Editing an antibody Fv against a DUF1905 protein

The target is a DUF1905 domain-containing protein from the Patescibacteria group: MKVFAIHGKVWKYEGPAGWYFVYVDKKISEKLREEKSAKRVAWGYIQIRAKVGKTSWDTTVFPTKEGPYLLAIKASVRKKEGIDEGDTVRVACTLL

The starting Fv, with heavy chain (HC) and light chain (LC) each numbered sequentially: VH: QVQLVQSGAEVKKPGASVKVSCKASGYTFTSYIMNWVRQAPGQGLEWMGLILTNDGQANYAQKLQGRVTMTTDTSTSTAYMELRSLRSDDTAVYYCARLGYSGTYDYWGQGTLVTVSS VL: DIQMTQSPSSLSASVGDRVTITCKASQNINKVLGWYQQKPGKAPKRLIYSASTLQSGVPSRFSGSGSGTEFTLTISNLQPEDFATYYCQQHSLLLSTFGQGTKLEIK

Co-folded model of the target and the binder:
Amino acid sequence: MKVFAIHGKVWKYEGPAGWYFVYVDKKISEKLREEKSAKRVAWGYIQIRAKVGKTSWDTTVFPTKEGPYLLAIKASVRKKEGIDEGDTVRVACTLL
Amino acid sequence: QVQLVQSGAEVKKPGASVKVSCKASGYTFTSYIMNWVRQAPGQGLEWMGLILTNDGQANYAQKLQGRVTMTTDTSTSTAYMELRSLRSDDTAVYYCARLGYSGTYDYWGQGTLVTVSS
Amino acid sequence: DIQMTQSPSSLSASVGDRVTITCKASQNINKVLGWYQQKPGKAPKRLIYSASTLQSGVPSRFSGSGSGTEFTLTISNLQPEDFATYYCQQHSLLLSTFGQGTKLEIK
């Protein structure tokens, strides 16, 4: 699986830096965990190119201990696309 | 050969800022997460924060939020940590450390002593 | 936040002894745990990753075990060069936590 879509609600992580996440669907996450072509970095993070609206950026999806991967939507992308906590977004993702 | 080489020791007065550099070599810089860890004299290791080198997002220890900024320059494979509004209890050795696949630090810089004194 | 508690804070032992250092996590961290050795004036050095995997070049007298919330570092046949401070460390999503350290003094 080289291309996948994220469709989900943006939520704010309560940590010190105020990160905004969206979950990768459970089935997609299971496939990503086994994907041999994924470029994995520290702690099994997977490098991707993400696109929401008109904005593309290179980033990572984060594994979680017992569940779906997470995508963080960085502040510059949120500002450009008008994304806030609670919004439902669709993000097109390509494995790097 | 993976290496992390940090900038030299600094002496600062309270209220000043310090910016420590960490130049990486021997690997693809944007494929790893850089962390900063400090150690006050006679004390244990204190995690300061991390930066995702591929997109520039950083997360900081709560006690340092508002005083620390971590950045990278991918063209020179260099990470930076800036600590502002220095206090005497910021006197420490500051380390950069690379987070490996296992979630542990496989390579460390040599450390940078920052002394804050009147 | 996940707290890491090491015990003991310090210990003294003789060359040839077997010593054990314990690290407890405040919540389940599976096997995402490292052990580090630090000698005075030097950067820490990774000994063990993934709780039990020995870093290349580290003597086999070092071993790690544990999963979940309780972990141990064992040093068998203690040598003079093992005098150091030892730290455990965990990493979760966006942060790491170190134990407070254990100072090992050789008699």
């Amino acid at each position: 699986m080289k291309v996948f879509a994220i469709h989900g609600k943006v939520w704010k992580y309560e940590g010190p830096a105020g990160w905004y996440f969206v979950y990768v669907d459970k089935k997609i996450s299971e496939k990503l965990r086994e994907e041999k072509s994924a470029k994995r970095v520290a702690w099994g993070y997977i490098q991707i190119r993400a696109k929401v609206g008109k904005t593309s950026w290179d980033t990572t999806v984060f594994p979680t201990k017992e569940g779906p991967y997470l995508l963080a939507i960085k502040a510059s992308v949120r500002k450009k696309e008008g994304i806030d906590e609670g919004d439902t977004v669709r993000v097109a993702c390509t494995l790097l | 050969q993976v290496q992390l080489v940090q900038s030299g020791a600094e002496v600062k007065k309270p209220g000043a800022s310090v910016k420590v550099s960490c130049k990486a070599s021997g690997y693809t810089f944007t494929s790893y997460i850089m962390n900063w860890v400090r150690q006050a004299p006679g004390q244990g290791l204190e995690w300061m924060g991390l930066i995702l080198t591929n997109d520039g997002q950083a997360n900081y220890a709560q006690k340092l939020q508002g005083r620390v900024t971590m950045t990278t320059d991918t063209s020179t494979s260099t990470a930076y940590m800036e600590l502002r509004s220095l206090r005497s209890d910021d006197t420490a050795v500051y380390y950069c450390a690379r987070l490996g696949y296992s979630g542990t630090y496989d390579y460390w810089g040599q450390g940078t002593l920052v002394t804050v004194s009147s | 936040d996940i707290q890491m508690t090491q015990s003991p804070s310090s210990l003294s032992a003789s060359v040839g002894d077997r010593v054990t250092i314990t690290c407890k996590a405040s919540q389940n961290i599976n096997k995402v745990l490292g052990w580090y050795q630090q000698k005075p004036g030097k950067a820490p050095k990774r000994l063990i990753y993934s709780a039990s995997t020995l870093q290349s070049g580290v003597p086999s007298r070092f071993s790690g075990s544990g999963s979940g919330t309780e972990f141990t570092l064992t040093i068998s046949n203690l040598q003079p060069e093992d005098f150091a401070t030892y730290y455990c460390q965990q990493h979760s999503l966006l942060l790491s936590t170190f134990g407070q350290g254990t100072k090992l003094e050789i008699k």

All structures and changes in binding described here are computational predictions, and none has been checked by experiment.

1. With HC D55T/L99V, predicted affinity falls sharply from that of the starting design. In CDR-H2, HC D55 hydrogen-bonds to target T59 and makes a backbone hydrogen bond to target K74, while HC L99 in CDR-H3 rests against target A42. The variant cannot be placed reliably on the target, so we cannot tell which β-branched replacement is responsible. The starting design remains the current lead.

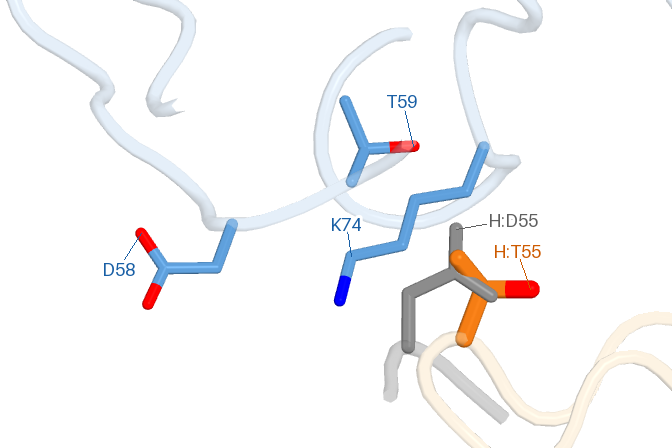
HC D55T beside target D58, T59 and K74, with the old side chain in gray, the new one in orange and target residues in blue. Dashes in these pictures mark polar contacts in a single prediction; the description keeps to bonds found in a majority of the models.

2. HC G103W is predicted to bind more tightly and becomes the current lead. The CDR-H3 glycine only grazes target W43, whereas the indole lies against target P63. Aromatic rings stack well on proline, and this probably outweighs what is lost elsewhere: HC I33 packing against target A42, HC Y101 packing against target G44, and the hydrogen bond from HC N59 to target W19.

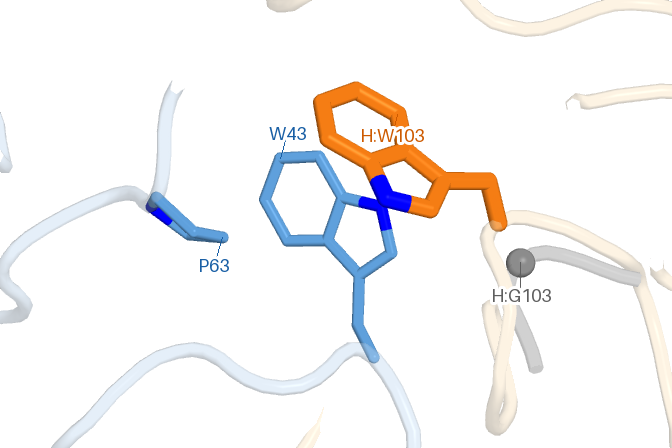
HC G103W with target W43 and P63.

3. HC Y32E is strongly disfavored by the calculation and is dropped. Tyrosine and glutamate alike only brush target V41 from this CDR-H1 position, so the local contacts do not explain the result. Farther away, HC D55 loses its packing against target T59. The ring may help organize the heavy-chain loops in a way that a flexible, charged side chain cannot.

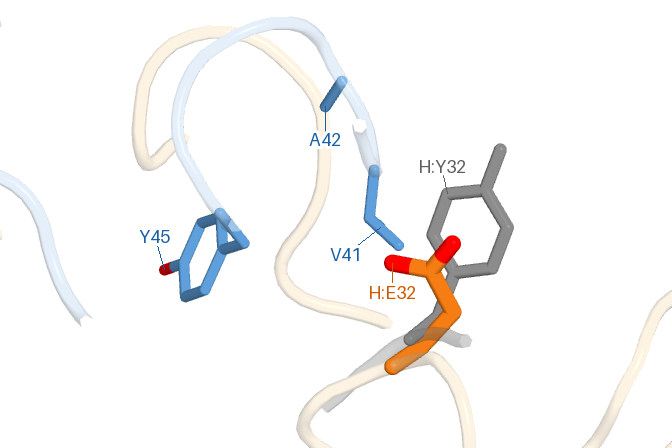
HC Y32E near target V41, A42 and Y45.

4. On making LC L94D, the modelled interface deteriorates severely. In the current lead, this CDR-L3 leucine nestles among target Y13, W19, F21 and F62. Aspartate leaves no dependable binding mode, most likely because a carboxylate would have to shed water to enter this aromatic cluster and would find no countercharge there. Leucine stays.

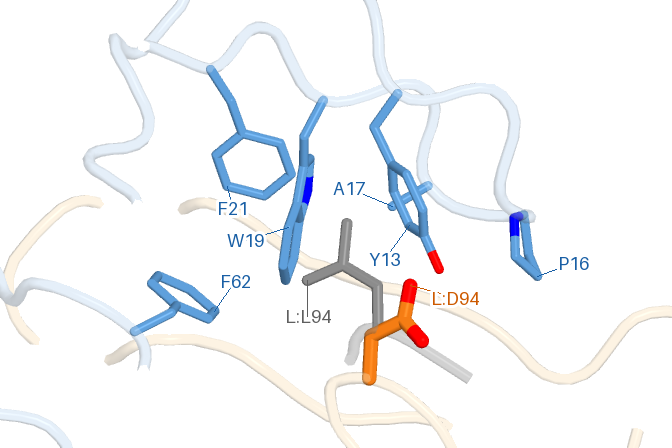
LC L94D and the surrounding target Y13, W19, F21 and F62.

5. HC L99M is predicted to bind much more weakly and is set aside. The leucine makes only marginal contact with target W43 in the current lead, yet methionine gives no convincing complex. So small a contact cannot account for that. Leucine's shape may instead matter for supporting the base of CDR-H3.

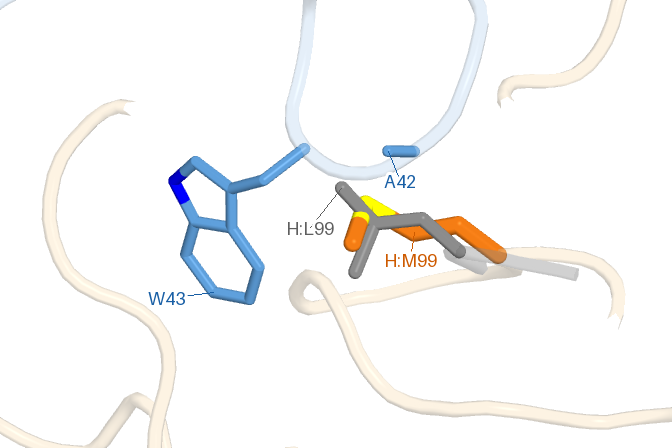
HC L99M next to target A42 and W43.

6. For HC D55N/N59R, predicted affinity falls steeply, and the current lead stands. HC D55 packs and hydrogen-bonds with target T59 and K74, and HC N59, farther along CDR-H2, leans on target W19. The variant's placement is uncertain. Removing a negative charge and adding a bulky positive one could both be costly in a loop facing a lysine, but their effects cannot be separated.

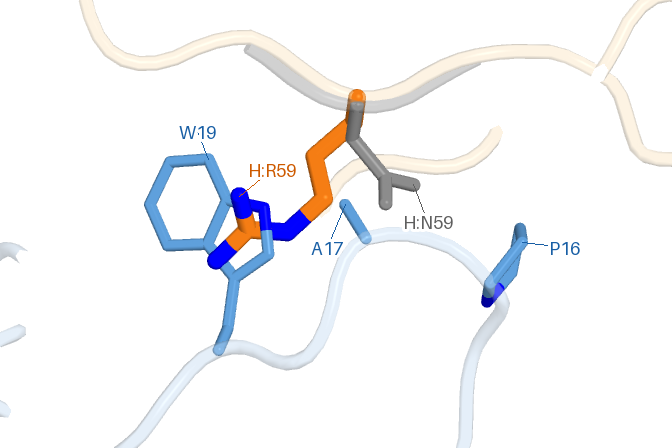
HC N59R, laid onto the earlier design's pose, with target P16, A17 and W19.

7. HC G100I/W103L is predicted to bind more weakly. In CDR-H3, HC I100 skims target A42 and W43 much as the glycine does. HC L103 settles against those same residues, giving up the tryptophan's contact with target P63. HC Y101 gains a main-chain hydrogen bond with target W43, while LC L93 loses its packing against target F21. Losing the ring against proline is a plausible cause, though either edit could contribute. Neither is kept.

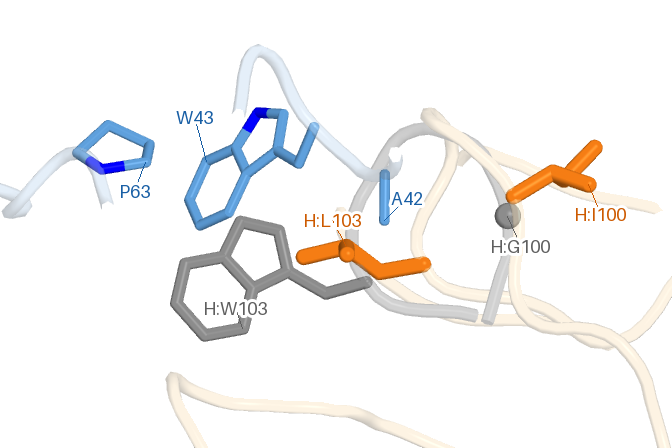
HC G100I/W103L with target A42, W43 and P63.

8. The pair HC I33G/L50I is heavily disfavored by the calculation and is discarded. HC I33 in CDR-H1 presses against target Y45, while HC L50 in CDR-H2 has no consistent partner on the target. No trustworthy complex emerges. Glycine removes a hydrophobic contact and may loosen the loop, and the altered branching at HC 50 could disturb the antibody's own packing.

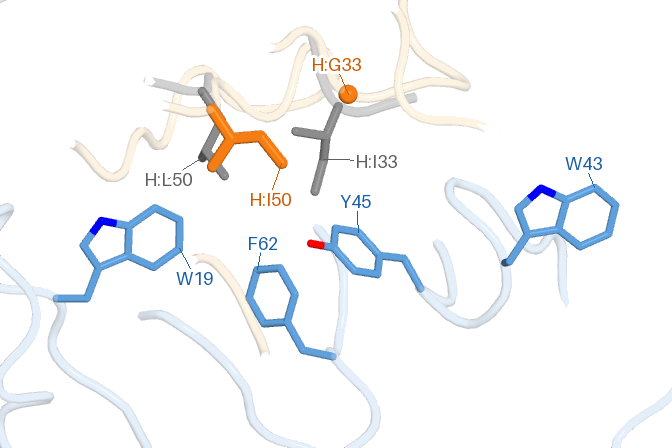
HC I33G/L50I near target W19, W43, Y45 and F62.

9. With HC L52F, the modelled interface deteriorates drastically. This CDR-H2 leucine fits against target W19 and F62. Another ring might seem a natural partner for them, but the phenylalanine variant finds no well-defined pose. The likely reason is steric, with room for leucine but too little for a larger, rigid side chain. The current lead is unchanged.

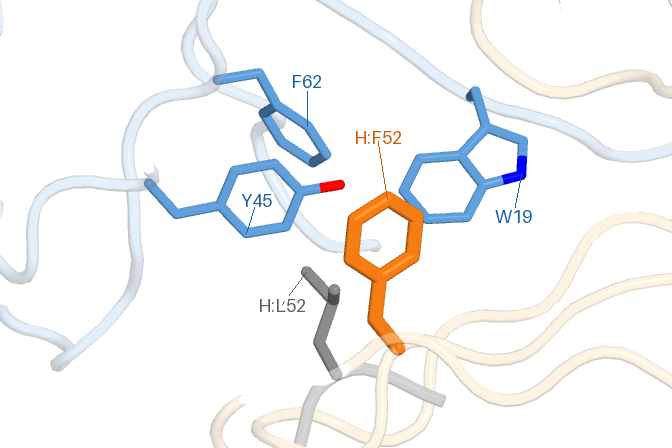
HC L52F beside target W19, Y45 and F62.

10. HC Y101E leaves predicted affinity about the same. The CDR-H3 tyrosine lightly touches target A42 and W43, and the glutamate lies against W43, perhaps through its methylene groups. Tolerance of so different a residue suggests an exposed position where a charge can stay hydrated. With no clear gain, tyrosine is retained.

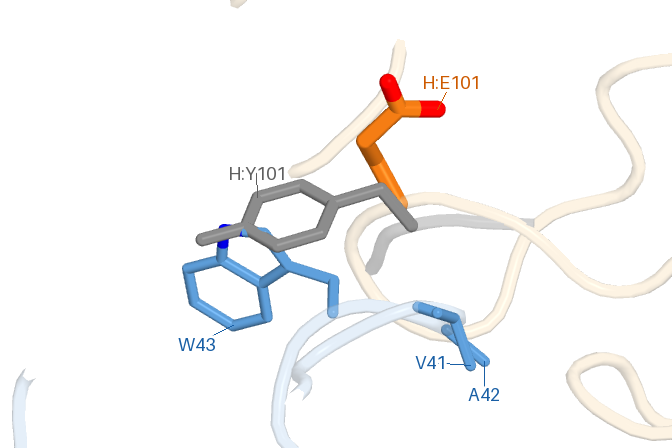
HC Y101E with target V41, A42 and W43.

11. HC Y32Q/L99I is predicted to bind far more weakly and is not carried forward. HC 32 trades a glancing contact with target V41 for one with target W43, and HC I99 engages W43 more fully than leucine does. That added packing does not rescue the variant. As in step 3, HC D55 stops packing against target T59, hinting that polar replacements for HC Y32 shift how the antibody sits.

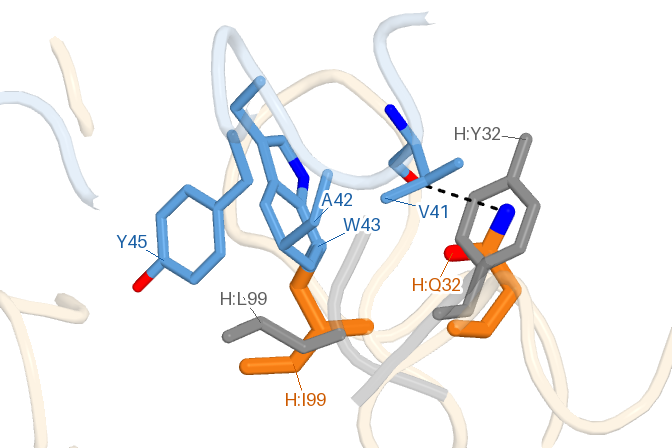
HC Y32Q/L99I near target V41, A42, W43 and Y45.

12. After LC L93V, predicted affinity falls a long way. The CDR-L3 leucine reaches into a hydrophobic patch formed by target Y13, F21, F62 and L70. Valine is also nonpolar, yet the variant cannot be positioned with confidence. Being shorter and branched nearer the backbone, it probably fails to fill the same space. Leucine is kept.

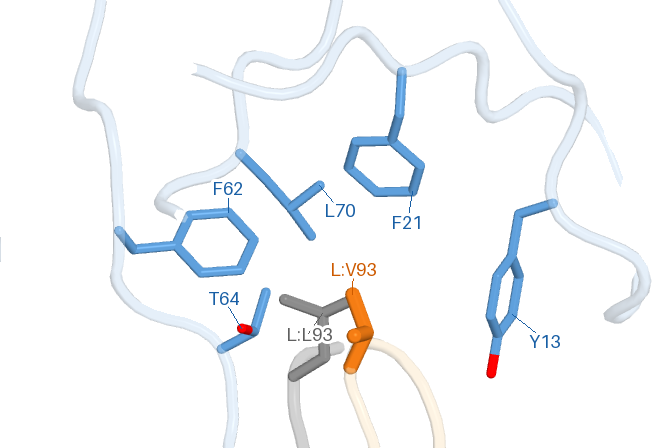
LC L93V among target Y13, F21, F62, T64 and L70.

13. With HC S31T/LC N30D, the modelled interface improves, and this variant becomes the current lead. In CDR-H1, serine's faint contacts with target V41, Y45 and Q47 give way to threonine packing against Q47, plausibly through the added methyl. In CDR-L1, LC D30 only grazes target K65, as the asparagine does, though its charge may attract the lysine. Elsewhere, HC Q57 gains a hydrogen bond to the backbone of target A72, HC L99 gains a backbone hydrogen bond to target Y45, and HC W103 reaches target F62. Neither edit can be credited alone.

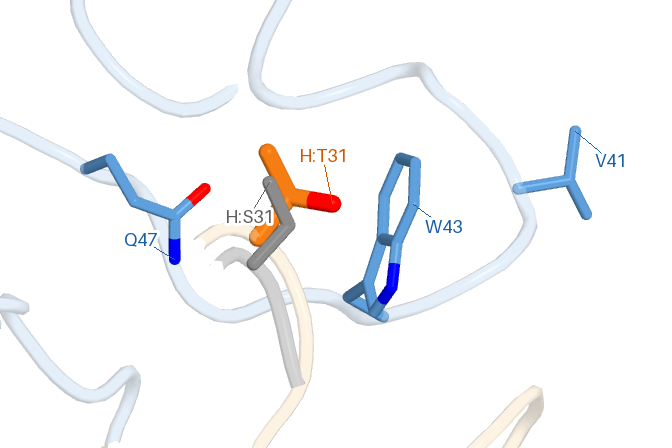
HC S31T with target V41, W43 and Q47.

14. HC Y32F/D55E is strongly disfavored by the calculation, so both edits are dropped. In the current lead, HC Y32 now lies against target A42 and W43, and HC D55 still holds target T59 and K74. The variant has no reliable pose. Glutamate keeps the charge but may overshoot the hydrogen-bonding geometry, and the missing tyrosine hydroxyl could also matter.

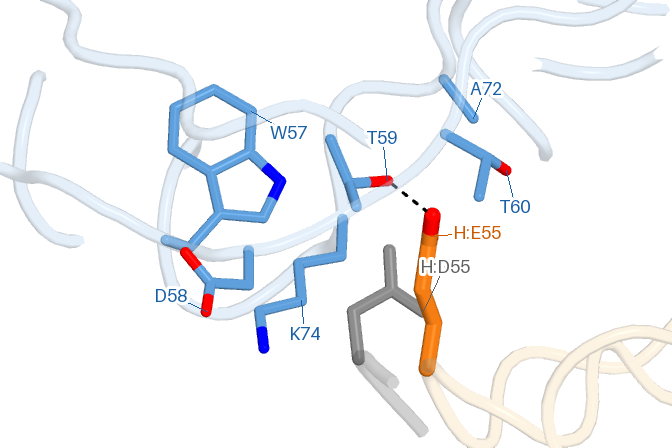
HC D55E near target D58, T59, T60 and K74.

15. HC W103M is predicted to bind much more weakly. The tryptophan spans target Y45, F62 and P63, whereas methionine lies against target W43. Backbone hydrogen bonds appear from HC T30, HC Y101 and LC L93 to target Q47, W43 and Y45, respectively. However, HC I33 loses its backbone bond to target Y45 and its packing against target F62, and HC Q57 loses its bond to target A72. The broad indole appears to seat the heavy chain better than a flexible thioether, and it stays.

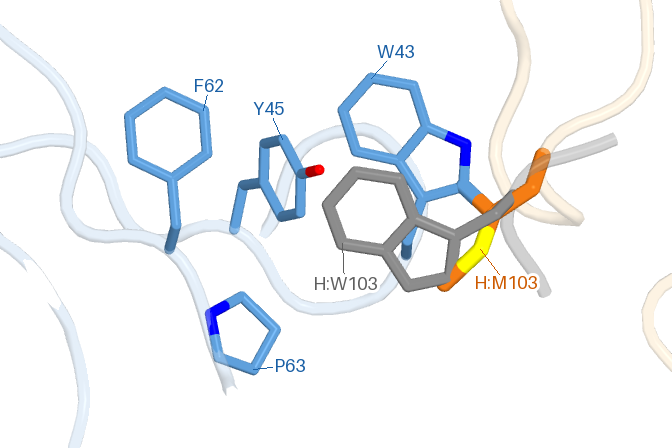
HC W103M with target W43, Y45, F62 and P63.

16. For HC D55N/Y101S, the modelled interface deteriorates greatly, and the current lead holds. HC D55 engages target T59 and K74, and HC Y101 rests on target A42, but the variant is too poorly defined to assign new contacts. Since step 6 also contains HC D55N, losing the charge beside the lysine is a reasonable suspect. Both steps, however, include another edit.

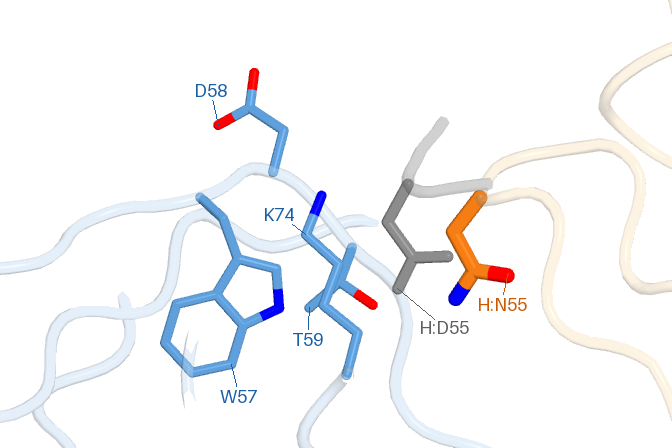
HC D55N beside target W57, D58, T59 and K74.

17. With HC I33Q/G100A, predicted affinity falls sharply. HC I33 packs against target Y45 and F62 and makes a backbone hydrogen bond to Y45, while HC G100 just reaches target A42 and W43. The variant yields no credible complex. A polar amide probably suits that aromatic surface poorly, and alanine may restrict the CDR-H3 backbone. Neither edit is adopted.

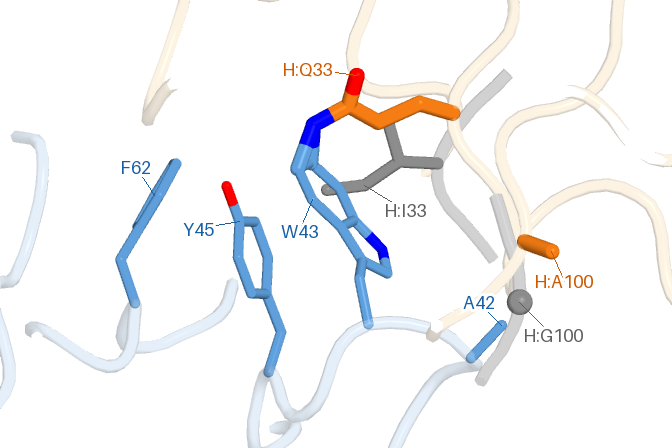
HC I33Q/G100A with target A42, W43, Y45 and F62.

18. HC T31S/Y101S is heavily disfavored by the calculation. The restored HC S31 packs against target V41 instead of Q47. HC S101 exchanges the tyrosine's contact with target A42 for packing and a hydrogen bond with target W43. Meanwhile, HC I33 and L99 lose their backbone bonds to target Y45, and HC W103 leaves target F62. Some gains of step 13 thus vanish although LC D30 remains, which fits a role for threonine, but HC Y101S could also be responsible. The current lead is retained.

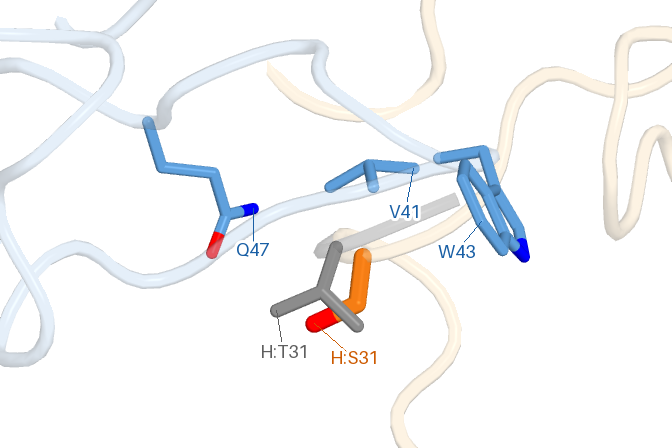
HC T31S near target V41, W43 and Q47.

The best design overall comes from step 13 and carries HC S31T/G103W and LC N30D. It is predicted to bind far more tightly than the starting Fv, with moderate confidence in the modelled interface.

Final sequence: VH: QVQLVQSGAEVKKPGASVKVSCKASGYTFTTYIMNWVRQAPGQGLEWMGLILTNDGQANYAQKLQGRVTMTTDTSTSTAYMELRSLRSDDTAVYYCARLGYSWTYDYWGQGTLVTVSS VL: DIQMTQSPSSLSASVGDRVTITCKASQNIDKVLGWYQQKPGKAPKRLIYSASTLQSGVPSRFSGSGSGTEFTLTISNLQPEDFATYYCQQHSLLLSTFGQGTKLEIK

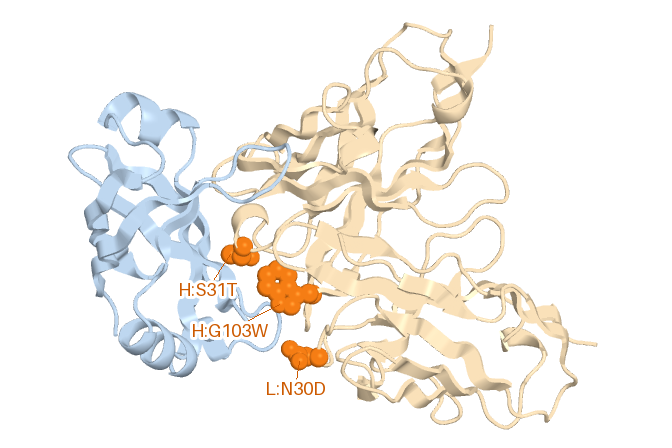
The final complex, with the target in pale blue, the binder in pale orange and side chains that differ from the start as orange spheres.

Against this target, the predictions favor closely fitted hydrophobic side chains on the aromatic surface around target F62. Leucines at LC 93, LC 94 and HC 52 together cover target Y13, W19, F21, F62 and L70. Tryptophan at HC 103, the only gain traced to a single edit, extends that cover to target Y45 and P63, with HC I33 also meeting Y45 and F62. Single edits further support keeping HC Y32 and L99, even where their direct contacts look minor.

On the polar side, the predictions favor keeping aspartate at HC 55 against target T59 and K74, flanked by hydrogen bonds from HC N54 and Q57, although HC 55 is only ever edited alongside another position. Threonine at HC 31 and aspartate at LC 30 are favored as a pair, and HC 101 tolerates glutamate in the background tested. The calculations argue against shortening LC L93, putting a carboxylate at LC 94 or HC 32, enlarging HC L52, or exchanging the HC W103 ring for a flexible chain. At these positions, even a chemically conservative edit can carry a large predicted cost.